# Reading an antibody interface on bacterial ribonuclease P protein

The surface covered by this antibody spans helices, several strands and the connecting loops of the protein component of bacterial ribonuclease P.

Target sequence: MLASLNRLTSSTDFARTTKSGARASTRTLAGYVLPEPSLTETKIGFIVSKSVGGSVSRHRVTRQLRHLSREQFHLLPTKSLVVVRAIQNTQDYSNDTVQLFNKLAEKVKKNTEVK

Starting antibody Fv: VH: EVQLVESGGGLVQPGGSLRLSCAASGFTYSDALDNWVRQAPGKGLEWVGEIGAKFNNYTTHYAESVKGRFTISRDDSKNSLYLQMNSLKTEDTAVYYCAREGGYDPDGDGLDELSAPWGQGTTVTVSS VL: DIVMTQTPLSLSVTPGQPASISCKSSQSLDLFDDGLDINWVLQKPGQSPQRLIYEVFYRDSGVPDRFSGSGSGTDFTLKISRVEAEDVGVYYCMQDQDLPTFGQGTKLEIK

Predicted complex (target, then binder):
Amino acid sequence: MLASLNRLTSSTDFARTTKSGARASTRTLAGYVLPEPSLTETKIGFIVSKSVGGSVSRHRVTRQLRHLSREQFHLLPTKSLVVVRAIQNTQDYSNDTVQLFNKLAEKVKKNTEVK
Amino acid sequence: EVQLVESGGGLVQPGGSLRLSCAASGFTYSDALDNWVRQAPGKGLEWVGEIGAKFNNYTTHYAESVKGRFTISRDDSKNSLYLQMNSLKTEDTAVYYCAREGGYDPDGDGLDELSAPWGQGTTVTVSS
Amino acid sequence: DIVMTQTPLSLSVTPGQPASISCKSSQSLDLFDDGLDINWVLQKPGQSPQRLIYEVFYRDSGVPDRFSGSGSGTDFTLKISRVEAEDVGVYYCMQDQDLPTFGQGTKLEIK
């Protein structure tokens, strides 16, 4: 489970992460990573669309994604803002979460290397 | 662009039944969550119930005030949402709105949630 | 059910001045979701409701940037940085962490 210290709660940080961050998607997920050196640790937020379903479905998906995403933090630059959006319902996000974080890691490396 | 139009409202006696319809037009978004919301005269908004999409097995949920009396259904082939109201009470008097939420812009990268404008509403009056 | 309590219930504002509407939930909305289960809805006089803010922070298409949402836990706020005449109406907060519930509404009027 994610600790409260890893929760992204700022509307400004949500907005700038989704607008300016490195982006990737899978069939069921979209993700965004914005390196932020001023952080003490990585912060992650989740957006679970109503295209996933009603509140019961969205809570189940959020809980699963929090659990799965904790195992993938090591793939990203330390001290990052991260947003994960669930765009389709599925019973098991394990494979898509791994794929998403690997794609995000590749995208954020390309962004820093191009500069 | 999606447009929602409610119909089927009218005057009915307590204990009676009425069936509301909501016709959607525009692009297809079969993965949307459909809702009924009502507003009693001079009062605020009250959520009535929801029905999920096909991949949610059309699962429904209802406000406690209508559970057991109201039934939501949808017909994706007609792009329509229905509210069957039975055992009507005077407190069910309201304007009934349908609302459709979810779906993603097919031209986007999945960032923005699509929202349908609420319909104009249809009036149900339950009176002796 | 989660009870949503709005304050104030009525607000009279001079044009050009800011306005702020508070919405409190009877239980925390951020224990199972990152606090993104709040929507704000406006009903202008004689019109159907329209969504302004979804997922606490995000403005719907066409909503002016003078509207902003914030909050977490049990406390959520809608702010209008400079009220205009077209902003008149009743504002509702709505949670959808559980079965959806609306606040009782805040009527905004121009002085």

Every structure and every change in binding described here is computed by a predictive model, and none is measured. Numbering runs sequentially along each chain. Antibody residues are marked VH or VL, and unmarked residues belong to the target. Each design is made from the template, meaning the best design so far, and compared with it.

## 1. VH aspartate 109 to isoleucine

Q: The starting antibody has no reliable pose, so its contacts are unknown. What happens if CDR-H3 trades a charge for a hydrocarbon, VH aspartate 109 to isoleucine?

A: Computed binding goes down. The pose remains uncertain, leaving no contacts to explain the result.

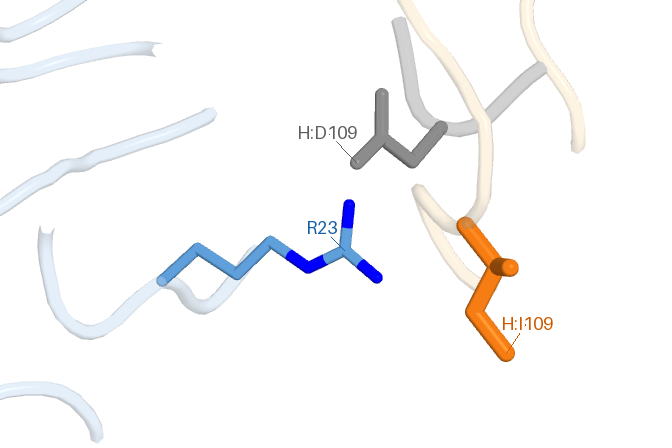
VH aspartate 109 to isoleucine, with the old side chain gray, the new one orange and target Arg23 blue. In every panel, a dashed line is a polar contact in that particular model; some don't hold up in repeat predictions, and the text doesn't count them.

## 2. VH glutamate 50 to tyrosine

Q: What about an aromatic ring in CDR-H2, through VH glutamate 50 to tyrosine?

A: This design ranks lower. It too lacks a dependable pose, so the cause is unknown.

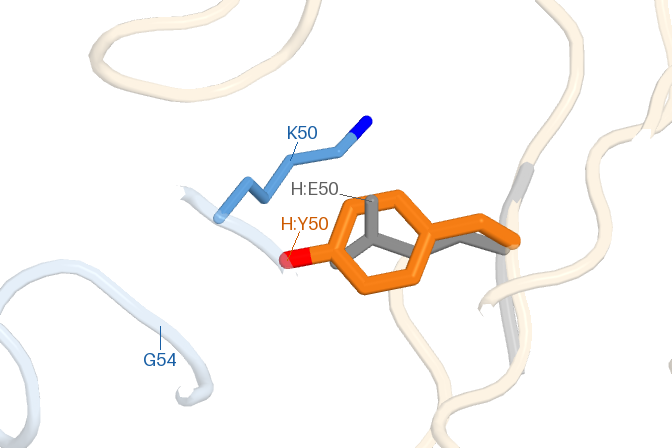
VH glutamate 50 to tyrosine, overlaid on the new pose with target Lys50 and Gly54.

## 3. VH aspartate 109 to leucine, VL leucine 36 to isoleucine

Q: Still without contacts to consult, how should we rank VH aspartate 109 to leucine combined with VL leucine 36 to isoleucine in CDR-L1?

A: Predicted affinity is lower, and the start remains the template. No trustworthy pose emerges, and the two effects cannot be separated.

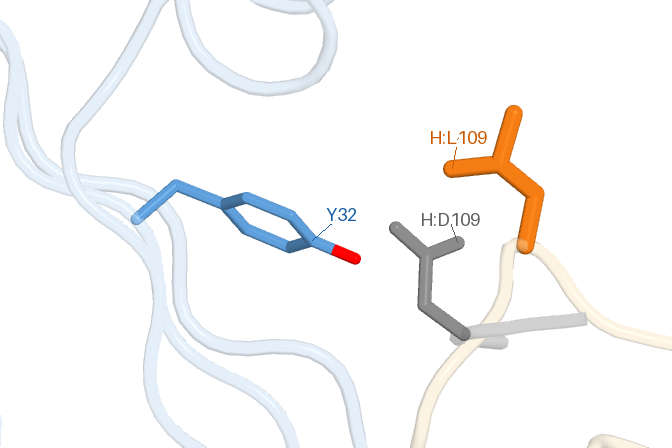
VH aspartate 109 to leucine, overlaid on the new pose with target Tyr32.

## 4. VH glycine 52 to glutamate

Q: VH Gly52 in CDR-H2 has no side chain and no known partner. What follows from glycine 52 to glutamate?

A: Computed binding goes up sharply, and this becomes the template. A confident pose appears, with VH Glu52 resting against Gly53 and hydrogen bonding to Ser57 and the Gly54 backbone. Glycines leave a loop's backbone accessible, which probably lets the carboxylate anchor there.

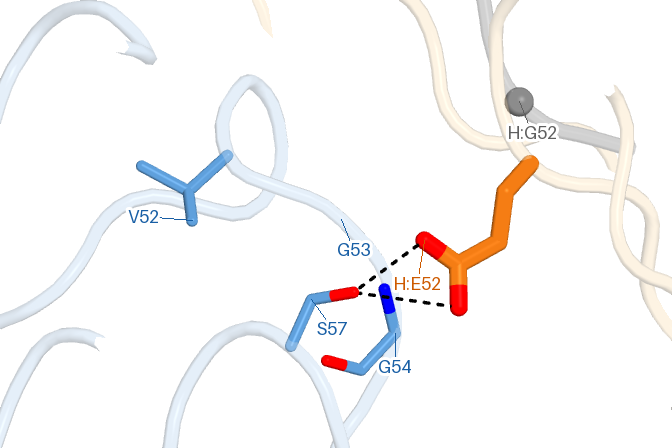
VH glycine 52 to glutamate, with target Val52, Gly53, Gly54 and Ser57.

## 5. VH leucine 33 to asparagine

Q: In CDR-H1, VH Leu33 lies against Gly53 and Gly54. How does leucine 33 to asparagine, similar in size but polar, compare?

A: It ranks far lower, and the antibody can no longer be placed reliably. The glycine pair seems to favor a nonpolar cover on this side.

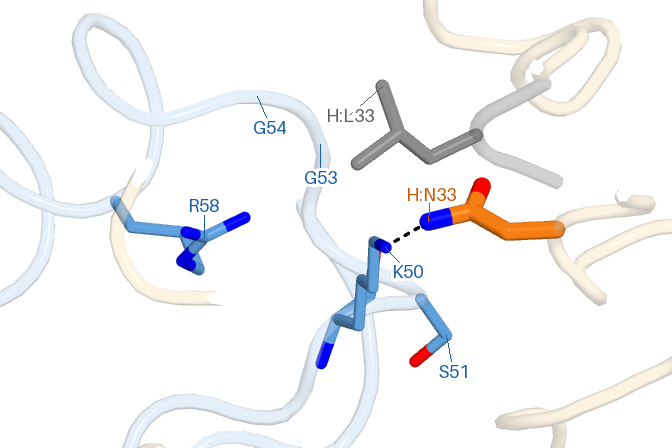
VH leucine 33 to asparagine, with target Lys50, Gly53 and Gly54.

## 6. VH glutamate 52 to arginine

Q: VH Glu52 hydrogen bonds to Gly54 and Ser57. What does reversing its charge, glutamate 52 to arginine, do?

A: Predicted affinity is much lower, and the pose becomes uncertain. Arginine donates hydrogen bonds where glutamate accepts them, so it probably cannot serve the same partners.

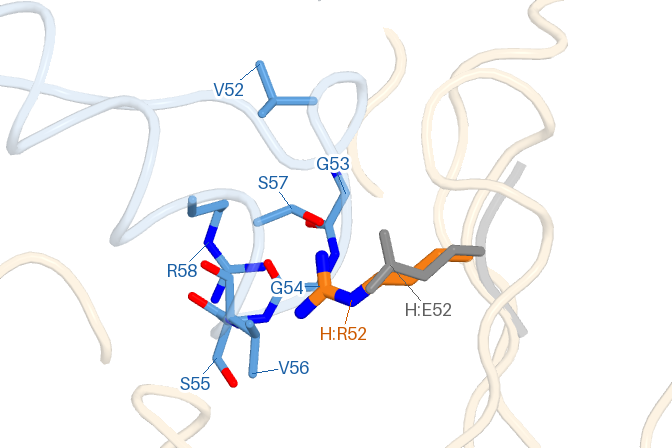
VH glutamate 52 to arginine, overlaid on the earlier pose with target Val52 through Arg58.

## 7. VH glutamate 113 to tryptophan

Q: VH Glu113 in CDR-H3 touches Lys50 and hydrogen bonds to its backbone. What comes of glutamate 113 to tryptophan?

A: The mutation is predicted to impair binding severely. No clear pose survives, perhaps because the large ring crowds Lys50 and cannot reproduce the bond.

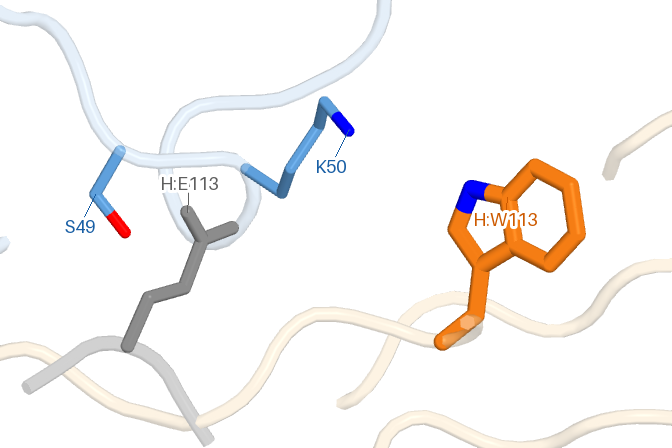
VH glutamate 113 to tryptophan, overlaid on the earlier pose with target Ser49 and Lys50.

## 8. VL tyrosine 58 to histidine

Q: VL Tyr58 in CDR-L2 hydrogen bonds to Thr18 and leans on Ile47. Where does tyrosine 58 to histidine rank?

A: Far higher, making it the new template. The histidine only grazes Arg85, but contacts form elsewhere: VH Leu33 with Lys50, VH Leu111 with Arg23, and VL Asp33 with His59. The smaller ring may let both chains settle more closely.

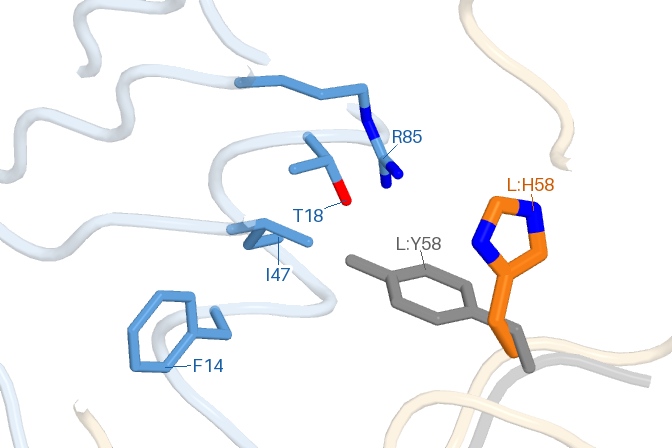
VL tyrosine 58 to histidine, with target Phe14, Thr18, Ile47 and Arg85.

## 9. VL aspartate 96 to tryptophan

Q: VL Asp96 in CDR-L3 forms a salt bridge with Lys50, while its backbone hydrogen bonds to Arg58. How does aspartate 96 to tryptophan fare?

A: Computed binding goes down. Tryptophan keeps the backbone bond and touches Lys50, but that lysine loses its salt bridges to this position and VH Glu113. New CDR-L1 contacts with Leu2, Arg7 and Ser11 apparently fail to compensate.

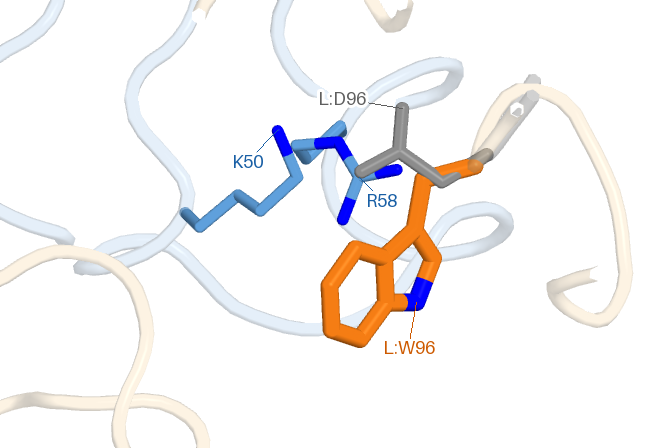
VL aspartate 96 to tryptophan, with target Lys50 and Arg58.

## 10. VH leucine 111 to glutamate

Q: VH Leu111 in CDR-H3 sits against Arg23. What is the effect of leucine 111 to glutamate?

A: Predicted affinity is essentially unchanged, so the template stays. The glutamate forms a salt bridge with Arg23 and touches Tyr32, while the VH Gly103 backbone bonds to Ser51. The cost of stripping water from the charges may cancel these gains.

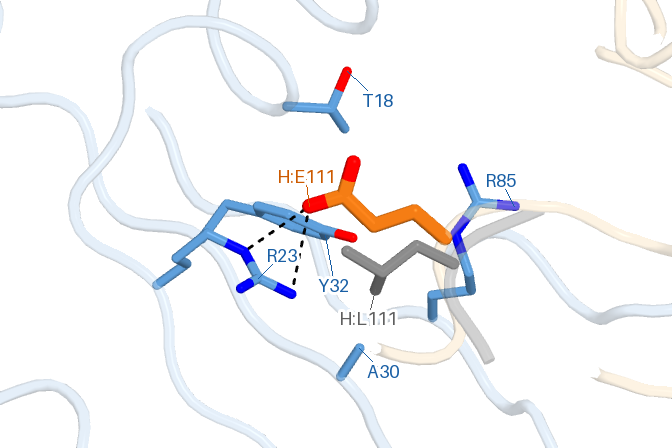
VH leucine 111 to glutamate, with target Arg23, Tyr32 and Arg85.

## 11. VL phenylalanine 32 to aspartate, VL aspartate 96 to tryptophan

Q: VL Phe32 in CDR-L1 contacts His59, and VL Asp96 engages Lys50 and Arg58. What if phenylalanine 32 to aspartate accompanies aspartate 96 to tryptophan?

A: The pair ranks lower. VL Asp32 gains a salt bridge with Arg7 and bonds through its backbone to Arg66. VL Trp96 again touches Lys50 without pairing its charge, and VH Glu113 lets go of that lysine. As in design 9, weaker support for Lys50 is a plausible cause.

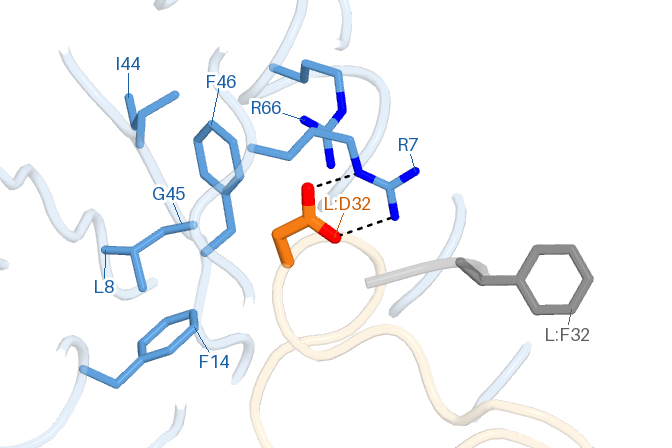
VL phenylalanine 32 to aspartate, overlaid on the new pose with target Arg7, Phe14 and Arg66.

## 12. VH glutamate 52 to phenylalanine

Q: Besides bonding to Gly54 and Ser57, VH Glu52 lies along Gly53. What should we expect from glutamate 52 to phenylalanine?

A: Computed binding goes down steeply. The ring touches Lys50, Gly53 and Gly54 but makes neither hydrogen bond. The pose shifts and VH Leu33 leaves the glycines, although VH Glu50 gains a salt bridge with Lys50. Alongside the glycine and arginine variants, this suggests that the position needs a side chain that accepts hydrogen bonds.

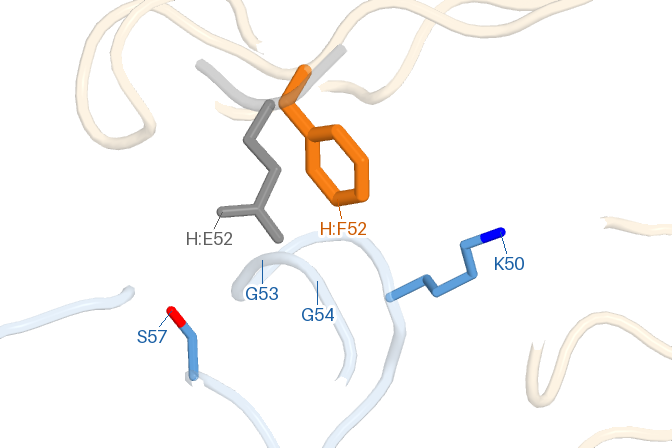
VH glutamate 52 to phenylalanine, with target Lys50, Gly53, Gly54 and Ser57.

## 13. VH glycine 108 to serine, VH leucine 111 to alanine

Q: In CDR-H3, VH Gly108 has no consistent partner and VH Leu111 contacts Arg23. How do glycine 108 to serine and leucine 111 to alanine perform together?

A: They are predicted to improve binding, and both enter the template. Each only brushes Arg23, with the alanine also skimming Tyr32 and Arg85. However, VH Asp109 gains hydrogen bonds to Arg23 and Ser25, and VH Tyr104 reaches Ile87, while VH Glu113 loses its salt bridge with Lys50. The loop may fit better overall, though neither mutation can be credited alone.

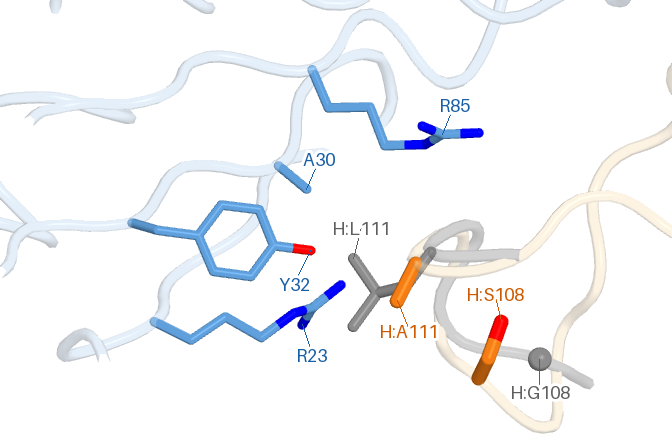
VH leucine 111 to alanine and glycine 108 to serine, with target Arg23, Tyr32 and Arg85.

## 14. VL glutamate 55 to tyrosine

Q: VL Glu55 in CDR-L2 touches Ile47 and forms a salt bridge with Arg85. What does glutamate 55 to tyrosine bring?

A: Predicted affinity is far lower. Tyrosine retains the Ile47 contact, but the salt bridge disappears, as do hydrogen bonds from VH Asp109 to Ser25 and VL Asn39 to Lys50. A new bond from the VH Ala111 backbone to Arg85 appears to be a poor substitute for the charge pair.

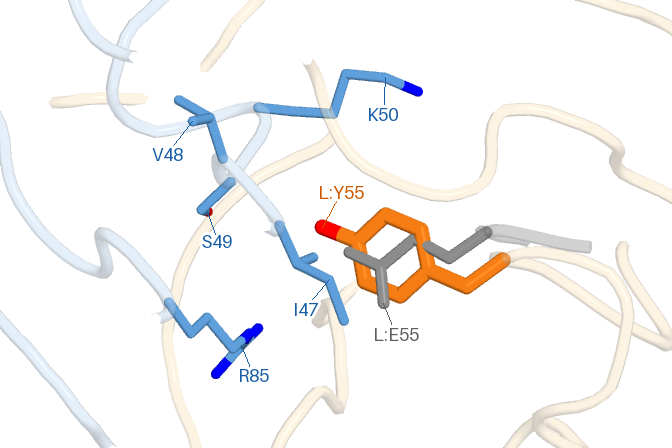
VL glutamate 55 to tyrosine, with target Ile47, Lys50 and Arg85.

## 15. VH asparagine 56 to histidine, VL leucine 36 to isoleucine

Q: VH Asn56 in CDR-H2 hydrogen bonds to Asn89 and the Val52 backbone, and VL Leu36 covers Phe14 and Ile47. What results from asparagine 56 to histidine with leucine 36 to isoleucine?

A: The combination is predicted to impair binding. Histidine keeps both bonds and adds contact with Ser57, whereas isoleucine leaves the hydrophobic patch and scarcely reaches Ser11. Contacts elsewhere are both gained and lost. Uncovering the patch may be the cost, but the isoleucine is never tested alone.

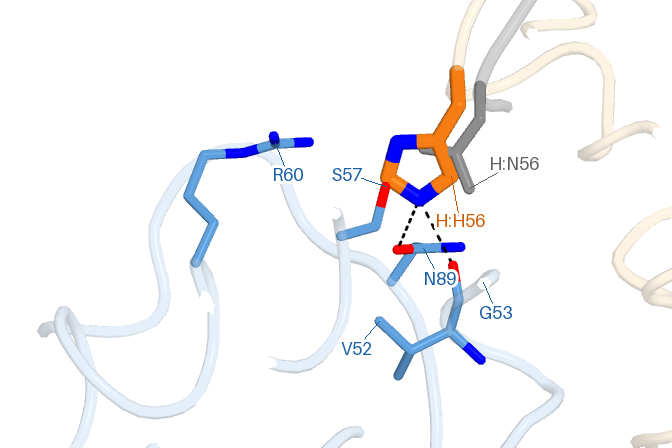
VH asparagine 56 to histidine, with target Val52, Ser57 and Asn89.

## What the target favors

Design 13 is the best overall, with predicted affinity far higher than the start. It carries VH glycine 52 to glutamate, VH glycine 108 to serine, VH leucine 111 to alanine and VL tyrosine 58 to histidine.

Final sequence: VH: EVQLVESGGGLVQPGGSLRLSCAASGFTYSDALDNWVRQAPGKGLEWVGEIEAKFNNYTTHYAESVKGRFTISRDDSKNSLYLQMNSLKTEDTAVYYCAREGGYDPDSDGADELSAPWGQGTTVTVSS VL: DIVMTQTPLSLSVTPGQPASISCKSSQSLDLFDDGLDINWVLQKPGQSPQRLIYEVFHRDSGVPDRFSGSGSGTDFTLKISRVEAEDVGVYYCMQDQDLPTFGQGTKLEIK

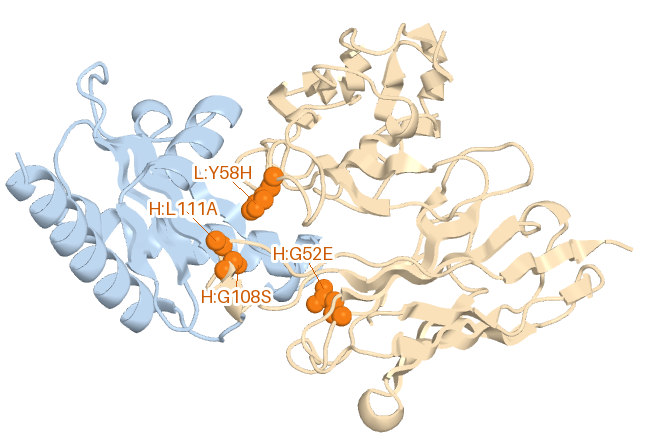
The final complex, with the target pale blue, the antibody pale orange and side chains that differ from the start as orange spheres.

The predictions favor precisely placed acidic side chains: VH Glu52 at Gly54 and Ser57, VL Glu55 at Arg85, and VH Glu113 and VL Asp96 around Lys50. The modelled interface also pairs VH Glu101 with Lys50, VH Asp109 with Arg23, VL Asp34 with Arg66, and VL Asp37 with Arg58, though no design tests these pairs from a confident pose.

Nonpolar cover is favored from VH Leu33 over the glycine pair and, less certainly, from VL Leu36 over Phe14 and Ile47. Modest side chains suit other sites: histidine at VL 58, and alanine at VH 111 together with serine at VH 108.

The predictions argue against replacing the anchoring acids with aromatic rings, reversing the charge at VH 52, or putting polar asparagine at VH 33. An added salt bridge need not raise computed binding, so each mutation is best judged by what happens across the whole interface.